An antibody Fv against a DUF4296 domain-containing protein

The target, a DUF4296 domain-containing protein from an unclassified Bacteroidota bacterium, has the sequence: MKDKLKYIIFSILICCLFACSQNKDNLKKKQSPYILNRDSMINILVDIHLAEAYISYMQNKTANIKSTTKATYDSLLKRHNITIEILDSNLYYYASKPKELENMYQEVIMKITQK

The starting antibody Fv, numbered sequentially along each chain, is: VH: QVQLQESGPGLVKPSETLSLTCTVSGGSIELDVNAWGWIRQPPGKGLEWIGSIYQDGSTDYNPSLKSRVTISVDTSKNQFSLKMNSMTAADTAVYYCARRRNLRLLLTKRIFFSLVPYWGQGTLVTVSS VL: QSALTQPPSVSGAPGQRVAISCTGSSALIRGFPFKHWYQQLPRTAPKLLIYGNERDSSGVPDRFSGSQSGTSASLVITGLQPEDEADYFCQSPGRESNQVVFGTGTKVTVL

Predicted complex (target, then binder):
Amino acid sequence: MKDKLKYIIFSILICCLFACSQNKDNLKKKQSPYILNRDSMINILVDIHLAEAYISYMQNKTANIKSTTKATYDSLLKRHNITIEILDSNLYYYASKPKELENMYQEVIMKITQK
Amino acid sequence: QVQLQESGPGLVKPSETLSLTCTVSGGSIELDVNAWGWIRQPPGKGLEWIGSIYQDGSTDYNPSLKSRVTISVDTSKNQFSLKMNSMTAADTAVYYCARRRNLRLLLTKRIFFSLVPYWGQGTLVTVSS
Amino acid sequence: QSALTQPPSVSGAPGQRVAISCTGSSALIRGFPFKHWYQQLPRTAPKLLIYGNERDSSGVPDRFSGSQSGTSASLVITGLQPEDEADYFCQSPGRESNQVVFGTGTKVTVL
């Protein structure tokens, strides 16, 4: 009887500590997204366009284009040390600045043609 | 700064083919990974997207116009062109060429850049006997 | 094909607030949260005014703002000025993401 109650109380305490830790982590994860600097974003855009050209080339040459697409993007995200959520947020941020975005694309195009 | 200029006839007879050219300066069609488009506006009315072309010659057309529209590119002249067959009085409009900034990620299908940031001055095309 | 519906006209006196609605069917937009706004002054080409709910800070006055909720978007002009008299168009991708769909257009009149 008392040993069961001790386990129950211990389990509740562990769950509370785990829940509080998760809540703090979730609250920290809701902070504003990181804004990548211009040069980092240019390099990411270059890699997006190269990746999508590769996927388009492979579309008629593989039975598993969904797996190829996912693997290609996973590699891109890992190389740039970003998540898809960070990428999405930065794409929205830079898209809101149409003059700066156009200037960035001059460099994107130049870098694509050099690779 | 990218600049676009339409050229072509201002008058077309009914049933004939419209032919317009857009000359691009301050940018390169061959090197740009975006789309180049045609948009029209009947006098006193709204805007209608006609179609777009990429540097590799691939095209997207408005489904309602697709049967009579052809868009082509000449990267050596830094130009792209519109042909529209079987013109009628309903096709009288100002015709604009434009540059699109369009990005849709293949992984997520999310669209981030679906803009028409640069427009030509427009050219009036009248369809009249 | 679906259209983006706008009121044909709105009017206001100088200094007043006007709002322009833009409503589309859910079939027009798949995963793109923003509608864009263009200003067309008389006898000129349209000019990109607002991307989604952000203005081009280098060339667009603070009195212009955009917002979105669901399938609707709104352009708001506060402190209306005589030079704001123009046609305004919203724009989104179509059912396919490579398509361009414009709103029906709204004439703003300054009284």
């Amino acid at each position: 009887m008392k040993d069961k109650l001790k386990y129950i109380i211990f389990s509740i305490l562990i769950c509370c500590l785990f829940a509080c830790s998760q809540n703090k982590d979730n609250l920290k994860k809701k902070q504003s997204p990181y804004i990548l600097n211009r040069d980092s974003m240019i390099n990411i855009l270059v890699d997006i366009h190269l990746a999508e050209a590769y996927i388009s080339y492979m579309q008629n040459k593989t039975a598993n284009i969904k797996s190829t697409t996912k693997a290609t993007y996973d590699s891109l995200l890992k190389r740039h040390n970003i998540t898809i959520e960070i990428l999405d947020s930065n794409l929205y941020y830079y898209a809101s600045k149409p003059k700066e975005l156009e200037n960035m694309y001059q460099e994107v195009i130049m870098k694509i043609t050099q690779k | 700064q990218v600049q676009l200029q339409e050229s072509g006839p201002g008058l077309v007879k009914p049933s004939e083919t419209l032919s317009l050219t857009c000359t691009v300066s301050g940018g390169s069609i061959e090197l740009d990974v975006n789309a180049w488009g045609w948009i029209r506006q009947p006098p006193g009315k709204g805007l209608e997207w006609i179609g777009s072309i990429y540097q590799d010659g691939s095209t997207d057309y408005n489904p309602s116009l697709k049967s009579r529209v052809t868009i082509s590119v000449d990267t050596s002249k830094n130009q792209f062109s519109l042909k529209m067959n079987s013109m009628t009085a309903a096709d009288t409009a100002v015709y604009y060429c434009a540059r699109r900034r369009n990005l849709r990620l293949l992984l997520t299908k999310r669209i981030f850049f679906s803009l028409v940031p640069y427009w030509g001055q427009g050219t009036l095309v009248t369809v009249s006997s | 094909q679906s259209a983006l519906t706008q009121p044909p006209s709105v009017s206001g006196a100088p200094g007043q607030r006007v709002a322009i609605s833009c409503t589309g069917s859910s079939a027009l937009i798949r995963g793109f949260p923003f509608k864009h706004w263009y200003q067309q002054l008389p006898r000129t080409a349209p000019k990109l005014l607002i991307y989604g709910n952000e203005r081009d800070s280098s060339g667009v006055p603070d009195r212009f703002s955009g917002s979105q909720s669901g399938t609707s978007a709104s352009l708001v002009i506060t402190g209306l000025q005589p030079e704001d008299e123009a046609d305004y168009f919203c724009q989104s991708p179509g059912r396919e993401s490579n398509q361009v769909v414009f709103g029906t257009g709204t004439k703003v009149t300054v009284l």

The site is largely helical. Hydrophobic target residues such as Ile48, Leu91 and Tyr105 lie among the acids Glu52, Asp88 and Glu102, and the heavy-chain CDR-H3 loop makes most of the contacts. All structures and binding effects described here come from computation, not experiment. Each mutant is compared with the parent sequence, meaning the best design up to that point.

The first mutant combines heavy-chain arginine 104 to leucine, heavy-chain leucine 106 to glutamine and light-chain serine 58 to glutamate. Leu106 packs against target Glu52 and Ile55, with a backbone hydrogen bond to Glu52, while Arg104 and Ser58 only graze target Glu52 and Lys99, respectively. By the model, this mutant is far less likely to bind. It has no reliable pose, and the blame cannot be assigned to any one mutation.

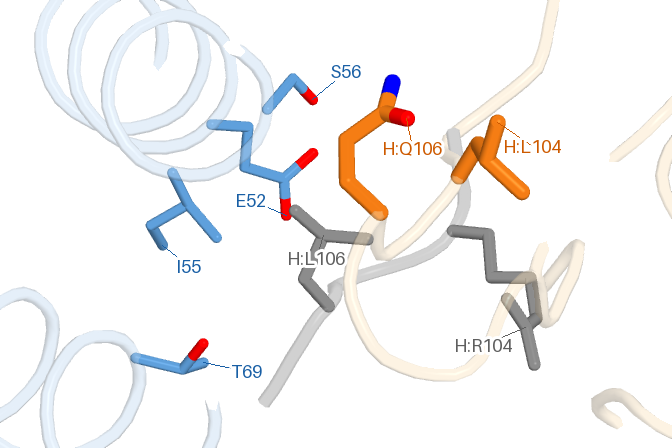
Heavy-chain leucine 106 to glutamine and arginine 104 to leucine near target Glu52 and Ile55, with old side chains gray, new ones orange and target residues blue. Each close-up shows one of several predicted models, with close polar atoms joined by dashes; a bond that most other predictions lack is treated as absent in the text.

Heavy-chain phenylalanine 113 to arginine replaces a ring resting on target Leu91, Ala95, Leu101 and Tyr105. The modelled interface deteriorates sharply, and no dependable pose emerges. This hydrophobic patch probably cannot compensate a charged group for the water it must shed.

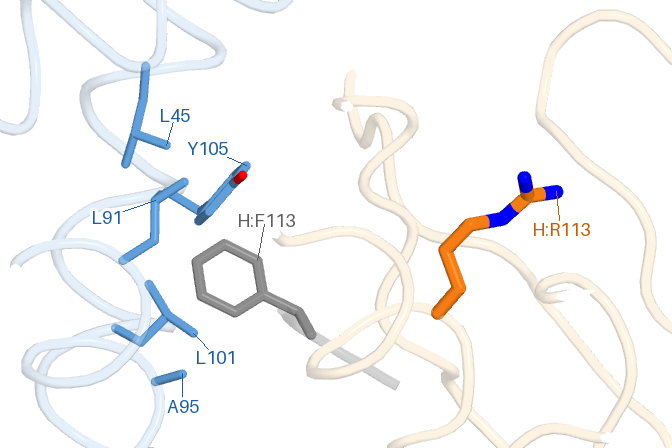
Heavy-chain phenylalanine 113 to arginine among target Leu91, Ala95, Leu101 and Tyr105.

Heavy-chain leucine 105 lies against target Ile48 and Leu91. Changed to arginine, it gives a mutant predicted to bind much more weakly, with no settled placement on the target. These aliphatic neighbors seem to need a nonpolar partner.

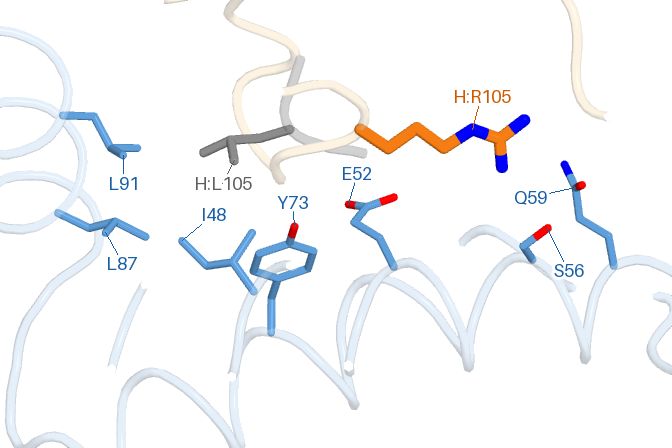
Heavy-chain leucine 105 to arginine near target Ile48 and Leu91.

Heavy-chain phenylalanine 112 to methionine alters a residue packed against target Asp88, Leu91 and Tyr92. The model finds binding far less likely and cannot place the antibody with confidence. Methionine is also hydrophobic, so the flat, rigid shape of the ring may be what matters.

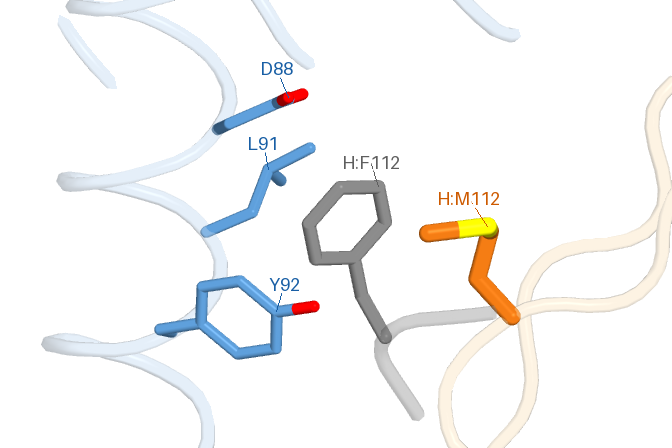
Heavy-chain phenylalanine 112 to methionine beside target Asp88, Leu91 and Tyr92.

Another mutant joins heavy-chain leucine 105 to methionine, phenylalanine 112 to leucine and leucine 115 to threonine. The first two positions flank target Leu91, and the third brushes target Ala95. Predicted binding is much weaker, with no trustworthy pose. Loss of the ring at 112 could again be responsible, but the mutations are not separated.

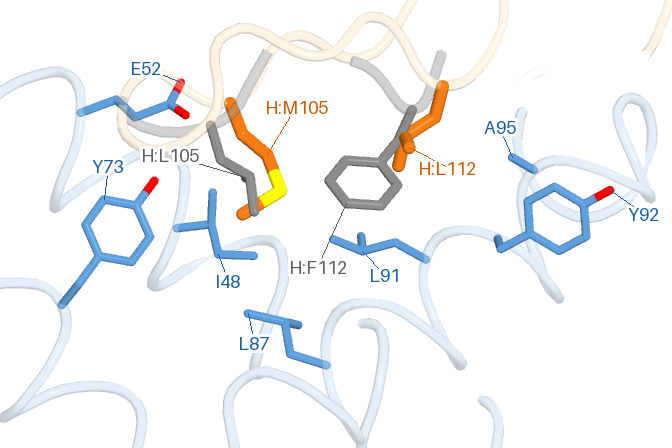
Heavy-chain leucine 105 to methionine and phenylalanine 112 to leucine around target Ile48, Leu91 and Tyr92.

Light-chain glutamate 54 to aspartate shortens a CDR-L2 side chain that makes only glancing contact with target Ser96. The modelled interface deteriorates severely, leaving no credible pose. So faint a contact does not explain the result.

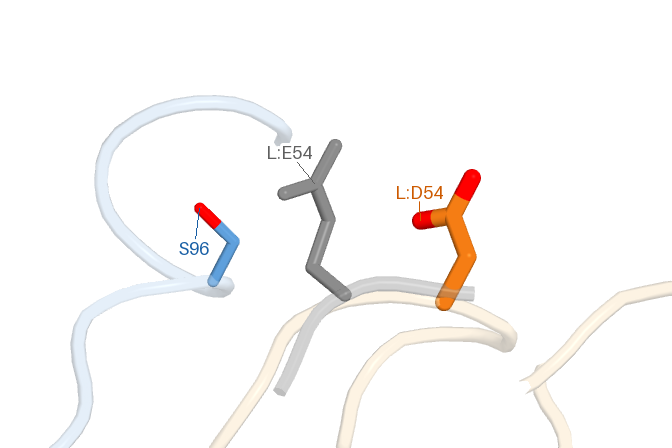
Light-chain glutamate 54 to aspartate near target Ser96.

Heavy-chain aspartate 32, in CDR-H1, just reaches target Ile109. With its mutation to serine, the antibody is predicted to bind more tightly, and this mutant becomes the parent sequence. Ser32 makes no lasting contact, but neighboring heavy-chain Val33 now packs against target Ile109. Removing a charge may let the loop settle closer to this nonpolar surface.

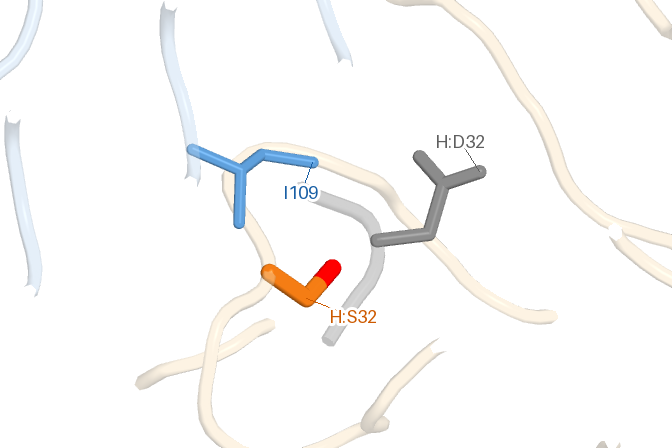
Heavy-chain aspartate 32 to serine near target Ile109.

Heavy-chain arginine 101 to phenylalanine replaces a residue that forms a salt bridge with target Glu102 and leans on target Tyr105. The mutant is far less likely to bind, by the model. The ring touches Glu102 but cannot pair with its charge, which is the probable cost. The Tyr105 contact also goes, as does that between heavy-chain Pro117 and target Glu102.

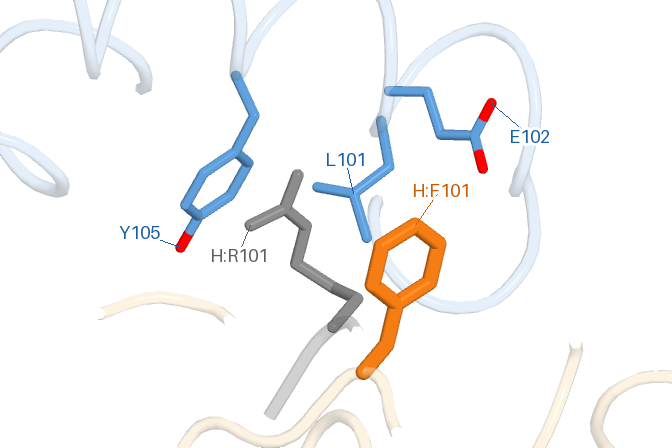
Heavy-chain arginine 101 to phenylalanine beside target Glu102 and Tyr105.

Heavy-chain arginine 99 to tryptophan is tried with heavy-chain leucine 103 to phenylalanine and light-chain aspartate 56 to glutamate. Arg99 also pairs with target Glu102, Leu103 rests on target Leu91, and Asp56 skims target Ser96 through Lys99. Much weaker binding is predicted, without a dependable pose. The lost salt bridge and crowding by larger rings are both possible causes.

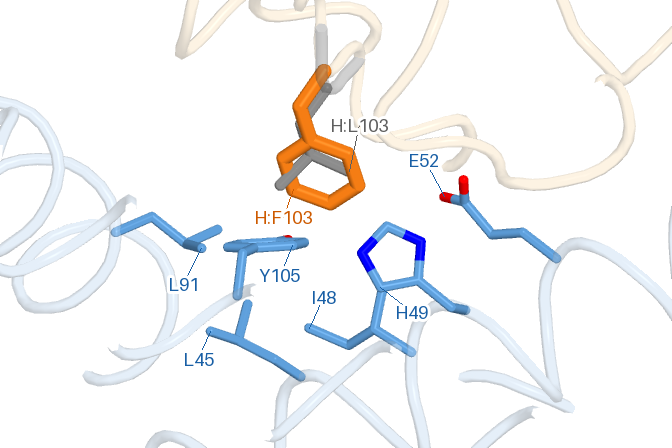
Heavy-chain leucine 103 to phenylalanine near target Ile48, His49 and Leu91.

Heavy-chain valine 33 to phenylalanine, leucine 106 to arginine and phenylalanine 112 to tyrosine are made together. In the parent sequence, Val33 touches target His49, Tyr105 and Ile109, Leu106 meets target Glu52 and Ile55, and Phe112 covers target Asp88, Leu91 and Tyr92. The modelled interface improves, and all three mutations are carried forward.

Each new residue keeps the old contacts and extends them. Phe33 reaches target Ile112. Arg106 adds a salt bridge to target Glu52, a hydrogen bond to Gln59 and packing against Ser56, while the hydroxyl of Tyr112 can account for a new hydrogen bond to target Asp88. Nearby, heavy-chain Leu105 trades target Ile48 for Tyr73, and heavy-chain Leu107 leaves target Thr69. Adding polar partners while preserving packing plausibly helps, though no single mutation can be credited.

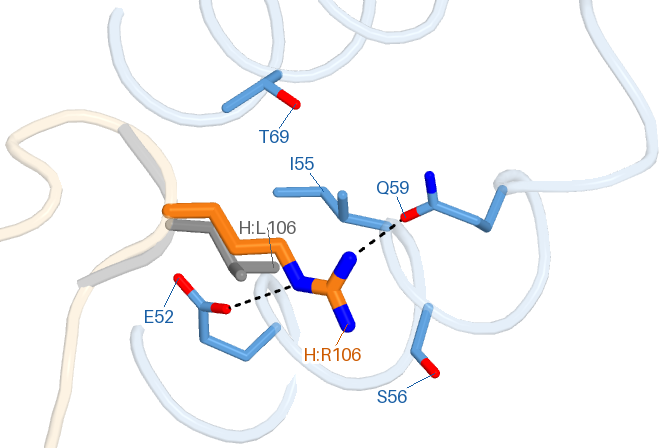
Heavy-chain leucine 106 to arginine beside target Glu52, Ile55, Ser56 and Gln59.

Light-chain phenylalanine 34 to valine shrinks a CDR-L1 residue that lies against target Tyr92. By the model, the mutant is less likely to bind. Valine holds no steady contact, presumably because it is too short to stand in for the ring.

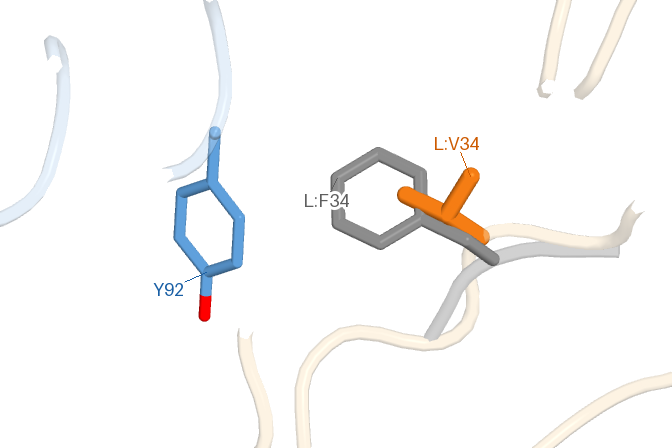
Light-chain phenylalanine 34 to valine beside target Tyr92.

Light-chain tyrosine 51 to leucine changes a framework residue that, in the current parent sequence, rests on target Pro98. Tighter binding is predicted, and the mutation is kept. Leu51 has no persistent contact, but light-chain Glu54 now packs against target Lys97 and Lys99 and hydrogen-bonds to the Lys99 backbone. The smaller side chain may give CDR-L2 room to approach.

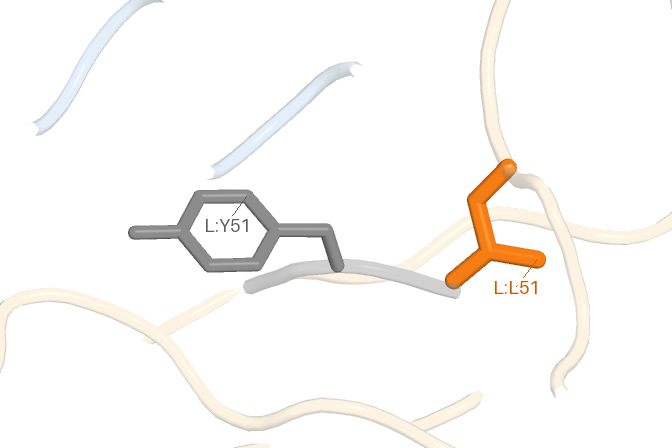
Light-chain tyrosine 51 to leucine, with no target residue close enough to be drawn.

Heavy-chain leucine 31 to asparagine, arginine 101 to phenylalanine and leucine 105 to threonine are combined. Leu31 touches target Thr113, Arg101 engages target Glu102 and Tyr105, and Leu105 sits against target Ile48, Tyr73 and Leu91. The modelled interface deteriorates greatly. The pose shifts, Asn31 loses contact, Thr105 only skims its neighbors and Phe101 retains just target Tyr105. Heavy-chain Arg99 also loses its salt bridge, leaving target Glu102 without either arginine. New contacts from heavy-chain Arg106 and light-chain Leu51 apparently cannot offset these losses.

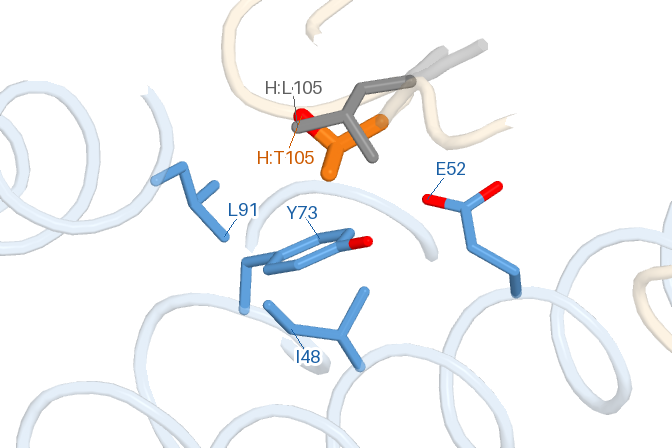
Heavy-chain leucine 105 to threonine near target Ile48, Tyr73 and Leu91.

Heavy-chain arginine 101 to phenylalanine is then made alone in the present parent sequence, where the arginine still meets target Glu102 and Tyr105. This mutant is predicted to bind far more weakly. The ring packs against target Leu101, Glu102 and Tyr105, and some contacts form elsewhere, but others go, including a backbone hydrogen bond from heavy-chain Ile111 to target Tyr92. Every mutant with Phe101 lacks this position's salt bridge, suggesting that packing cannot replace the charge.

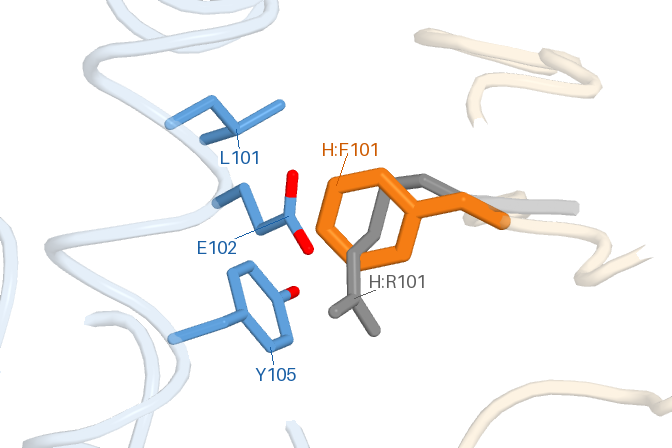
Heavy-chain arginine 101 to phenylalanine among target Leu101, Glu102 and Tyr105.

The best design carries heavy-chain Ser32, Phe33, Arg106 and Tyr112 with light-chain Leu51. Its interface is modelled with confidence, and it is predicted to bind far more tightly than the starting antibody.

Its sequence is: VH: QVQLQESGPGLVKPSETLSLTCTVSGGSIELSFNAWGWIRQPPGKGLEWIGSIYQDGSTDYNPSLKSRVTISVDTSKNQFSLKMNSMTAADTAVYYCARRRNLRLRLTKRIYFSLVPYWGQGTLVTVSS VL: QSALTQPPSVSGAPGQRVAISCTGSSALIRGFPFKHWYQQLPRTAPKLLILGNERDSSGVPDRFSGSQSGTSASLVITGLQPEDEADYFCQSPGRESNQVVFGTGTKVTVL

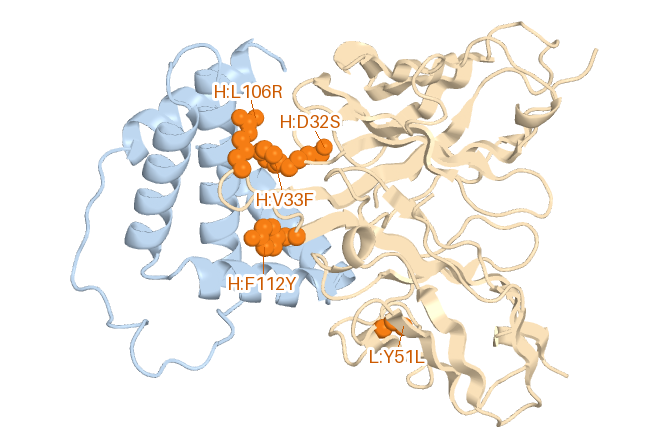
The final complex, with the target pale blue, the antibody pale orange and the mutated side chains as orange spheres.

The predictions favor a CDR-H3 that covers the hydrophobic patch around target Leu91 and pairs with the surrounding acids. The patch is served by leucine at heavy-chain 105 and aromatic rings at 112 and 113, with tyrosine at 112 also reaching target Asp88. Heavy-chain arginines at 99 and 101 meet target Glu102, one at 106 meets Glu52 and one at 110 meets Asp88. The evidence for arginine is strongest at 101, and position 110 is untested.

At the edges, the model favors serine over aspartate at heavy-chain 32 and leucine over tyrosine at light-chain 51, along with keeping light-chain Phe34 and Glu54. Heavy-chain Phe33 fits against target Ile109 and Ile112, though it is tested only in combination. The changes to avoid, on these predictions, are putting arginine into the hydrophobic patch, removing the ring at heavy-chain 112 or light-chain 34, shortening light-chain Glu54, and giving up the salt bridge at heavy-chain 101 for nonpolar bulk.